# Minibinder variants against a bacterial protein-tyrosine-phosphatase

Target, a bacterial protein-tyrosine-phosphatase: MKVLFVCTGNVCRSVMAEFLYNKMSGDRGLSENEARSAGIAAEGYFKTPGGVQRALEERDITSINHTSQLVGRELMGWADIIVPMAKGHFDYLTDEYPEFRKKTTLFAQWTQDGTGDIDDPFRQSDAVYQKCRDRIERGLEKILERHVSQNS

Starting binder: MRDARRFIAEGLDIADQAVGENADELEEAAKRDPRARGLLEEALDRVLDLAEKARRALEDLEAPDERLKRLFEFFMRRAEKFKERVERIRRYN

Here is the predicted structure of the unmutated complex.
């Protein structure tokens, strides 16, 4: 299962989702699973904040070699599913790339727990980054459970 | 071009917090709570400032990419929706 996570700058939410998905998939022996991430307004010079790195280190993810990248047709075509992290990202992607609408599903719709969009933790405390990570992890568990059941 | 996309990115993240899926709940809170209203008004001021900065940065480009123009237009639509919501809250009493 190839997943593309999309947020605005590709420095916080979608980066956490990518690295957690790949770590959790690897821990489960799901070698066909791969995540990538992008942003609707990303620039290659955007830097992932230290809070993201520290939050992921608590999950044994210590080598974050990430370069922020702009979402586009090549990445969206590569993906089996496209997961915008918030409604605004979903709206942009479906407006700009209507041909990919059928495989674009909002992160909150995967979780089905009514908690709403994943808020951007940018420029906030480590506790906010940790809460963002924990919410993303819970959502990824549900995505993996659904896809593991389908593949078995 | 770099500055335009940075201003748009920051503005979209602020606007998304105020006009996303929780926007109706935020509007109801701001109608009842002057502090919540003040925070939304400050956020709107910041979004409008970022929109002006993005416009100026885009105007400085000799041949801006059409995709960047469409991204800016998307940002402007989000900013206008946020402005309309704050105006609605101001009329509530």
């Amino acid at each position: 299962m190839k997943v593309l996570f999309v947020c605005t700058g590709n420095v916080c939410r979608s980066v956490m989702a990518e690295f957690l998905y790949n770590k959790m998939s690897g821990d489960r022996g799901l070698s066909e699973n791969e995540a990538r991430s992008a942003g609707i307004a990303a620039e290659g010079y955007f830097k992932t904040p230290g809070g993201v790195q520290r939050a992921l280190e608590e999950r044994d993810i210590t080598s974050i070699n990430h370069t922020s990248q702009l979402v586009g047709r090549e990445l969206m075509g590569w993906a089996d599913i496209i997961v915008p992290m918030a409604k605004g990202h979903f709206d942009y992607l479906t407006d700009e790339y209507p041909e990919f609408r059928k495989k674009t599903t909002l992160f909150a719709q995967w979780t089905q727990d009514g908690t709403g969009d994943i808020d951007d933790p940018f420029r906030q405390s480590d506790a906010v980054y940790q809460k963002c990570r924990d919410r993303i992890e819970r959502g990824l568990e549900k995505i993996l459970e659904r896809h593991v059941s389908q593949n078995s | 071009m770099r500055d335009a996309r940075r201003f748009i990115a920051e503005g979209l993240d602020i606007a998304d917090q105020a006009v996303g899926e929780n926007a109706d709940e935020l509007e109801e809170a701001a109608k009842r709570d002057p502090r919540a209203r003040g925070l939304l008004e400050e956020a709107l001021d910041r979004v409008l400032d970022l929109a002006e900065k993005a416009r100026r940065a885009l105007e400085d480009l000799e041949a801006p990419d059409e995709r960047l123009k469409r991204l800016f237009e998307f940002f402007m639509r989000r900013a206008e929706k946020f402005k309309e919501r704050v105006e609605r809250i101001r009329r509530y009493n």

All structures and effects on binding were computed from a model of the interface, not measured.

## 1. Glu10→Lys

Glu10, on binder helix 1, formed a salt bridge with target Arg123. Reversing its charge was predicted to diminish binding, so the starting design remained the current lead. Lys10 found no steady partner, probably because a positive side chain could not pair with arginine.

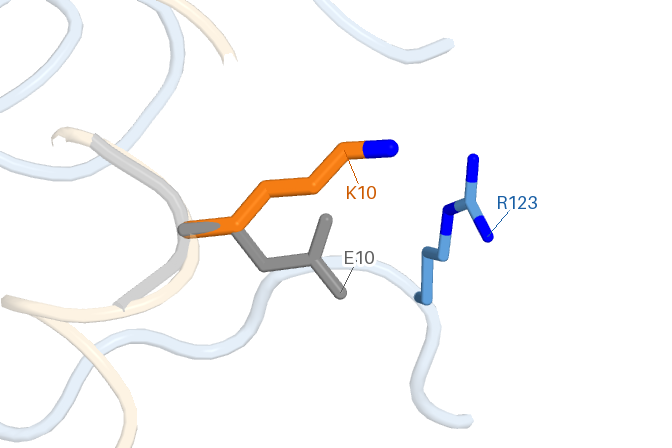
Glu10→Lys near target Arg123, with the old side chain gray, the new one orange and target residues blue. Here and below, any dashes link polar atoms that lie close in one sampled model; the description keeps to bonds found in a majority of the models.

## 2. Arg2→Lys + Arg67→Leu + Phe74→Ile

Binder Arg2 lay against target Tyr45 and made a backbone hydrogen bond to it. On helix 4, Arg67 touched target Leu70 and hydrogen-bonded to Tyr97 and the Val71 backbone, while binder Phe74 rested on target Asp91 and Tyr92.

Predicted binding diminished sharply. The binder could not be placed reliably, perhaps because both contacting helices were disturbed at once.

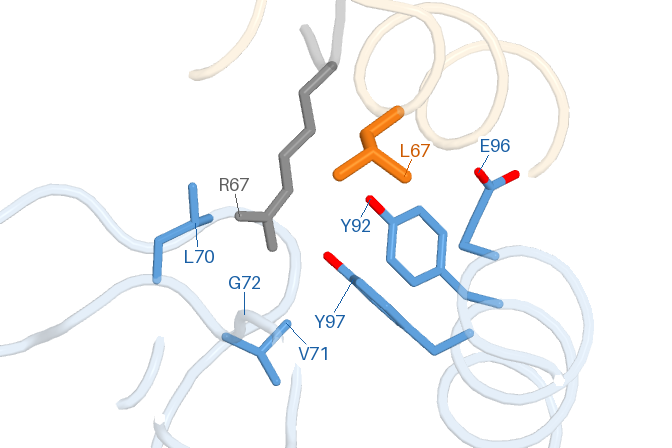
Arg67→Leu beside target Leu70, Val71 and Tyr97.

## 3. Glu21→Val

Glu21, in a binder loop, touched target Lys87 and Asp117, bringing two carboxylates close together. The mutation was predicted to boost binding, and this variant became the current lead. Val21 settled against target Gly116. Relief of the repulsion with Asp117 was the likely benefit.

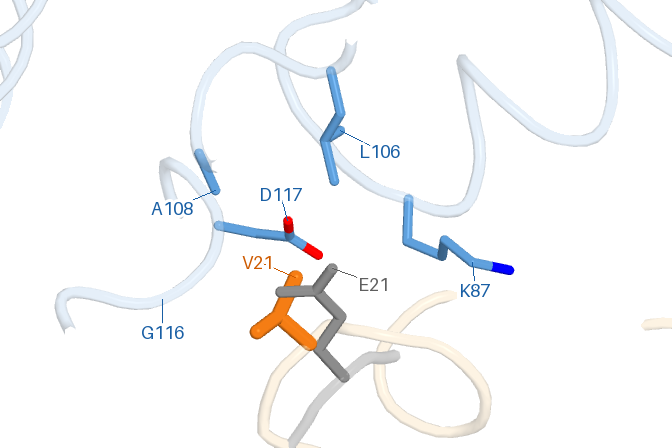
Glu21→Val among target Lys87, Gly116 and Asp117.

## 4. Asp13→Lys + Arg77→Tyr + Arg78→Thr

Binder Asp13 hydrogen-bonded to target Thr8 and paired with Arg13, near the like-charged Asp120. Binder Arg77 grazed target Asp95, and binder Arg78 formed a salt bridge with target Asp91.

The combination was predicted to diminish binding. The binder shifted, with Tyr77 contacting target Tyr92 and hydrogen-bonding to Asp95 and the Asp91 backbone. Binder Lys13 and Thr78 held no lasting contacts, suggesting that the lost salt bridges outweighed the tyrosine's gains.

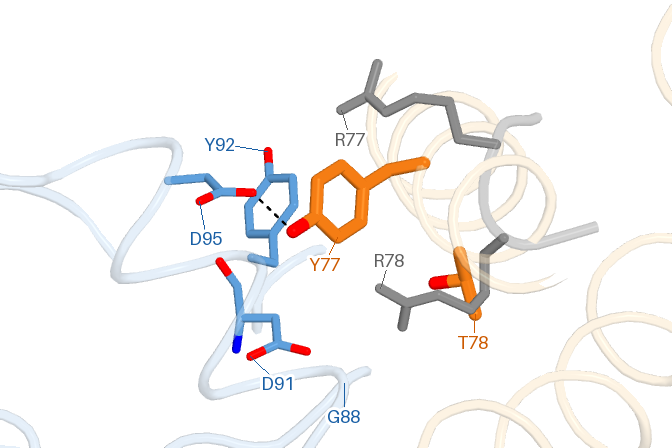
Arg77→Tyr + Arg78→Thr facing target Asp91, Tyr92 and Asp95.

## 5. Arg78→Tyr

Binder Arg78, the partner of target Asp91, was replaced alone. Modelled binding diminished. Tyr78 hydrogen-bonded to target Asp91 and the Gly88 backbone, and binder Asp16 also bonded to that backbone. These bonds apparently could not replace a charge pair on this acidic target helix.

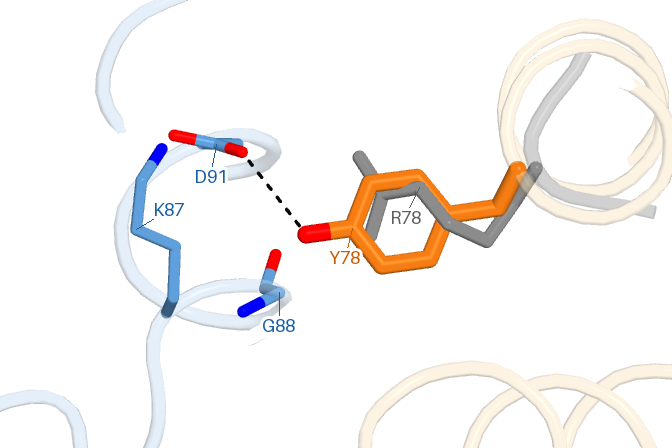
Arg78→Tyr with target Lys87, Gly88 and Asp91.

## 6. Leu40→His + Arg67→Gln + Tyr92→Gly

The binder's Leu40 (helix 3) and Tyr92 (a loop) had no stable target contacts, whereas Arg67 reached target Leu70, Val71 and Tyr97. Together the mutations were predicted to boost binding, and all three joined Val21 in the current lead.

Gln67 kept only the hydrogen bond to target Tyr97, and binder His40 and Gly92 remained unengaged. The contacts did not explain the gain, and no single mutation could be credited.

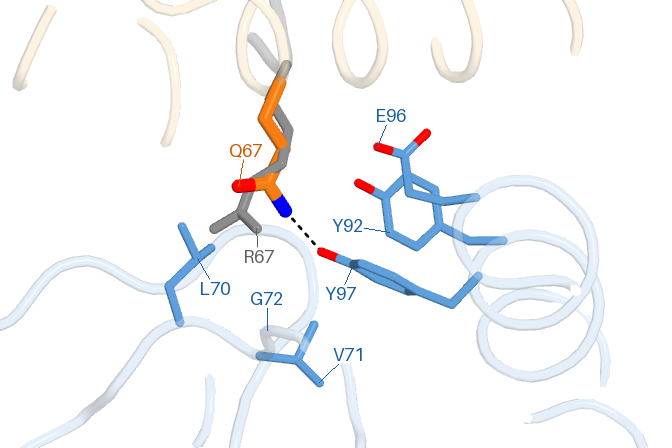
Arg67→Gln near target Leu70, Val71 and Tyr97.

## 7. Arg2→Trp + Val21→Glu + Arg77→Asn

In the current lead, binder Arg2 held target Tyr45, Val21 touched target Gly116, and Arg77 now formed a salt bridge with target Asp95. This variant was predicted to diminish binding greatly.

Trp2 only brushed Tyr45, which binder Asp3 engaged instead, close to the like charge of target Glu43. Binder Asn77 had no steady partner, and Glu21 again approached target Asp117. Contacts from binder Asp16 to target Gly88 and binder Val19 to target Lys87 disappeared. Added repulsion and the missing salt bridge plausibly both contributed.

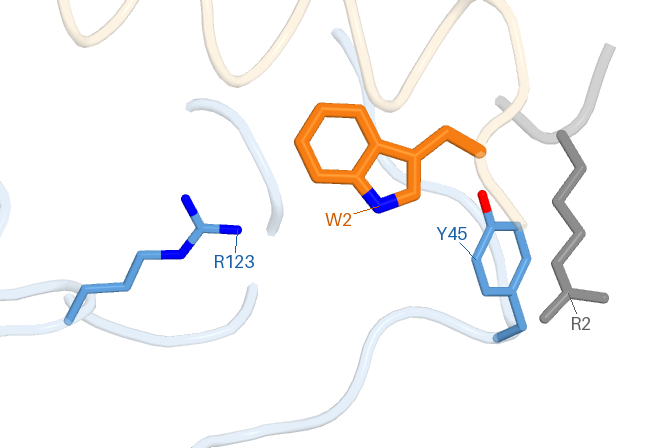
Arg2→Trp with target Tyr45 and Arg123, the old binder overlaid on the new pose.

## 8. Arg6→Ile + Ile8→Trp + Leu71→Ala

Binder Arg6 leaned on target Phe46, Ile8 skimmed target Ala41, and Leu71 sat against target Ala41 and Tyr92. Computed binding diminished steeply, and no dependable arrangement emerged. Shrinking Leu71 may have left a hydrophobic gap while tryptophan crowded the same patch.

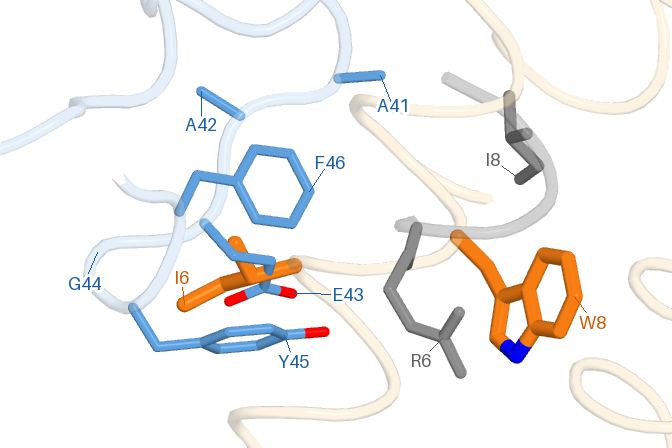
Arg6→Ile + Ile8→Trp superimposed on the earlier pose, near target Ala41 and Phe46.

## 9. Ala9→Ile + Asp13→His + Arg78→Glu

Binder Ala9 lightly touched target Thr8, Ala41 and Phe46. Binder Asp13 and Arg78 paired with target Arg13 and Asp91, respectively. The prediction was for severely diminished binding, with the binder's placement uncertain. Both salt bridges were presumably lost, and branched isoleucine may not have fitted alanine's space.

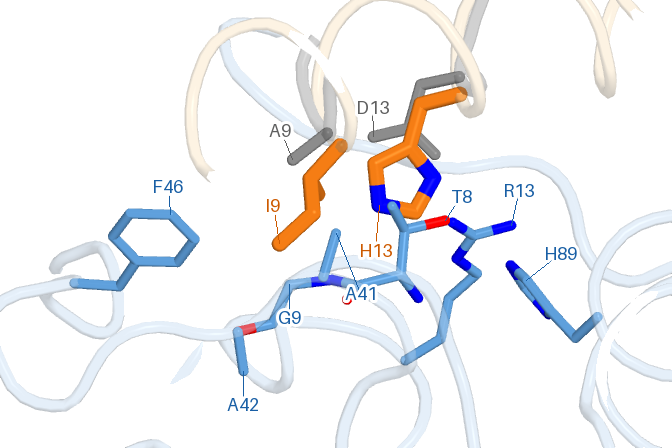
Ala9→Ile + Asp13→His overlaid on the earlier pose, beside target Thr8, Arg13 and Phe46.

## 10. Arg6→Glu

Arg6, on binder helix 1, rested against target Phe46. Predicted binding was essentially unchanged, and the current lead kept arginine. Glu6 preserved that contact and added a hydrogen bond to target Tyr45. Packing against the ring seemed to matter more here than charge.

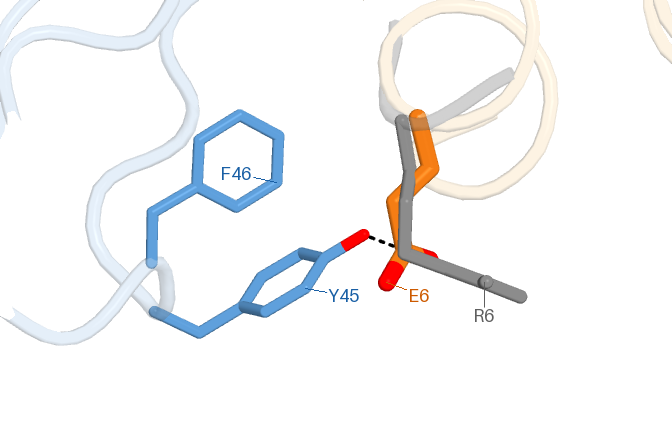
Arg6→Glu next to target Tyr45 and Phe46.

## 11. Arg2→Trp + Leu12→Pro + Gly20→Ile

Binder Arg2 engaged target Tyr45, Leu12 just reached target Ile40, and the loop residue Gly20 grazed target Lys87 and Asp117. Binding was predicted to diminish markedly. The model gave no trustworthy placement, possibly because proline, lacking a backbone amide hydrogen, disrupted helix 1, although its effect was not isolated.

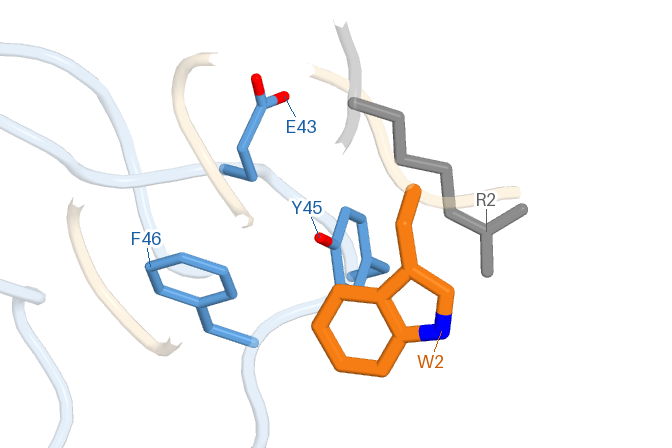
Arg2→Trp superimposed on the earlier pose, with target Glu43, Tyr45 and Phe46.

## 12. Arg2→Val + Leu12→Phe + Gln67→Phe

Binder Arg2 and Gln67 hydrogen-bonded to target Tyr45 and Tyr97, respectively, while binder Leu12 brushed target Ile40. These mutations diminished predicted binding.

Phe12 packed against target Ile40 and Gly88, and Phe67 against target Leu70, but Val2 disengaged. Binder Arg5 moved from target Leu70 to Ala42 and Phe46, and binder Val19 left target Lys87. The added aromatic packing apparently did not repay the lost bonds to the tyrosines.

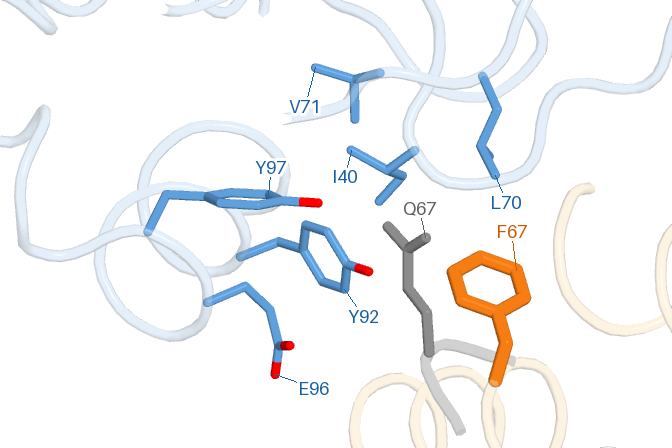
Gln67→Phe among target Leu70, Val71 and Tyr97.

## 13. Arg2→Tyr + Ala9→Gly + Phe74→Ala

Binder Arg2 contacted target Tyr45, Ala9 skimmed target Thr8, Ala41 and Phe46, and binder Phe74 covered target Asp91 and Tyr92. The variant was predicted to diminish binding.

Tyr2 retained arginine's contacts, but Gly9 no longer reached Phe46 and Ala74 touched only target Tyr92. Binder Arg78 lost its salt bridge, and Val19 its contact with target Lys87. Reduced packing and a more flexible helix 1 were plausible causes.

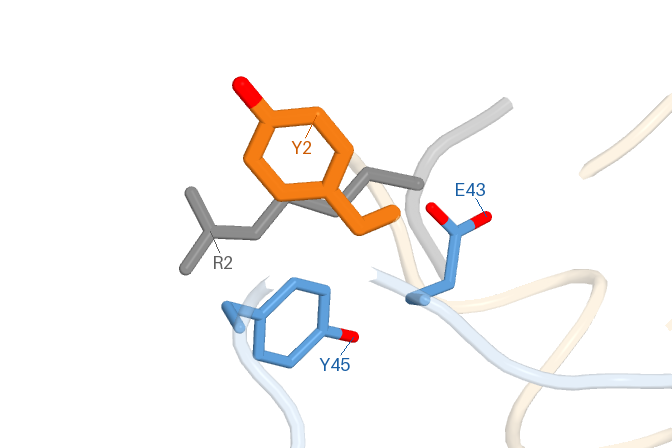
Arg2→Tyr beside target Glu43 and Tyr45.

## 14. Met1→Pro + Arg6→Tyr + Asp13→Tyr

Binder Met1 grazed target Glu43, Arg6 lay on target Phe46, and Asp13 bonded to target Thr8 and Arg13. In the model, binding diminished.

Pro1 brushed target Tyr45, and Tyr6 stayed on Phe46. Tyr13 contacted target Thr8 and Asp120 and hydrogen-bonded to the Gly9 backbone. Losing the charge pair with target Arg13 was a likely cost, even though binder Glu10 regained a salt bridge to target Arg123 that the current lead lacked.

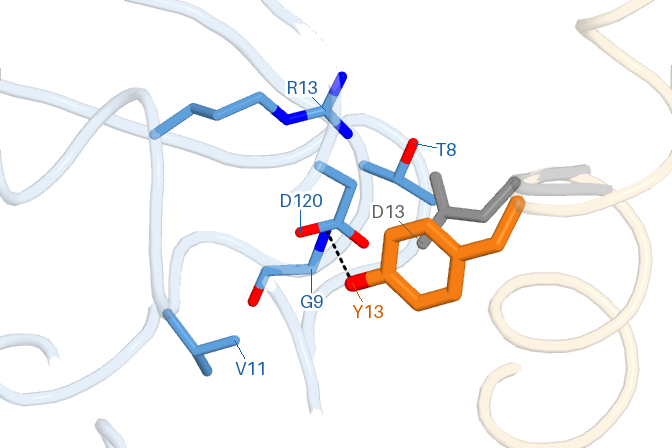
Asp13→Tyr with target Thr8, Gly9, Arg13 and Asp120.

## 15. Arg2→Glu + Asp16→Phe + Gln17→Glu

On binder helix 1, Arg2 held target Tyr45, Asp16 touched target Gly88, and Gln17 had no regular partner. The mutations were predicted to diminish binding substantially.

Phe16 spread across target Ile40, Gly88 and His89, but neither new glutamate made a steady contact, and binder Val19 left target Lys87. Releasing Tyr45 may have contributed, though the contacts did not explain the size of the drop.

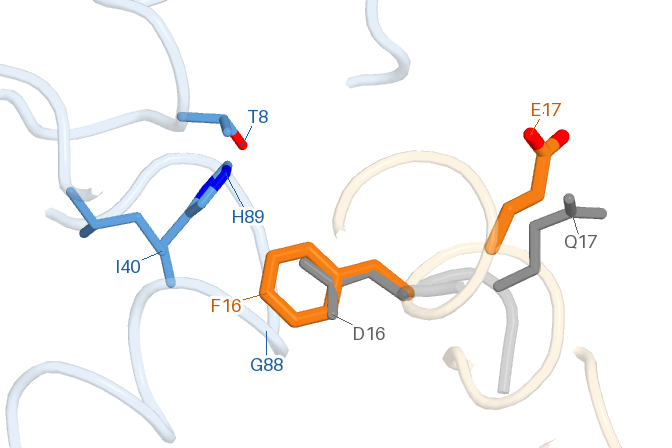
Asp16→Phe + Gln17→Glu near target Ile40, Gly88 and His89.

## The resulting design and the target's preferences

The best design was variant 6, carrying Glu21→Val + Leu40→His + Arg67→Gln + Tyr92→Gly. Together these were predicted to boost binding greatly over the start.

Final binder: MRDARRFIAEGLDIADQAVGVNADELEEAAKRDPRARGLHEEALDRVLDLAEKARRALEDLEAPDEQLKRLFEFFMRRAEKFKERVERIRRGN

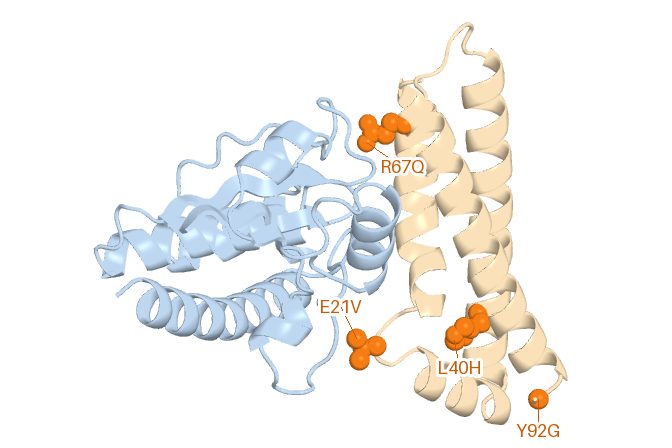
The final complex, with the target pale blue, the binder pale orange and side chains that differ from the start as orange spheres.

The predictions favored an interface carried by binder helices 1 and 4. On helix 1, they favored acidic Asp13 facing target Thr8 and Arg13, and a residue at position 2 able to lie against target Tyr45, as arginine and tyrosine did. Binder Arg5 paired with target Glu43 but was never varied, while position 6 accepted either charge against target Phe46.

On helix 4, the favored design placed hydrophobic Leu71 and Phe74 on target Tyr92, and polar Gln67 by target Tyr97. Binder Arg70, Arg77 and Arg78 matched target Glu96, Asp95 and Asp91, respectively. At loop position 21, neutral valine was preferred.

Single mutations argued against glutamate at binder position 21, lysine at 10 and tyrosine at 78. Combined mutations argued, less directly, against replacing Asp13, shrinking Leu71 or Phe74, or putting proline within helix 1. New aromatic contacts never raised predicted binding when they came at the expense of existing salt bridges or hydrogen bonds.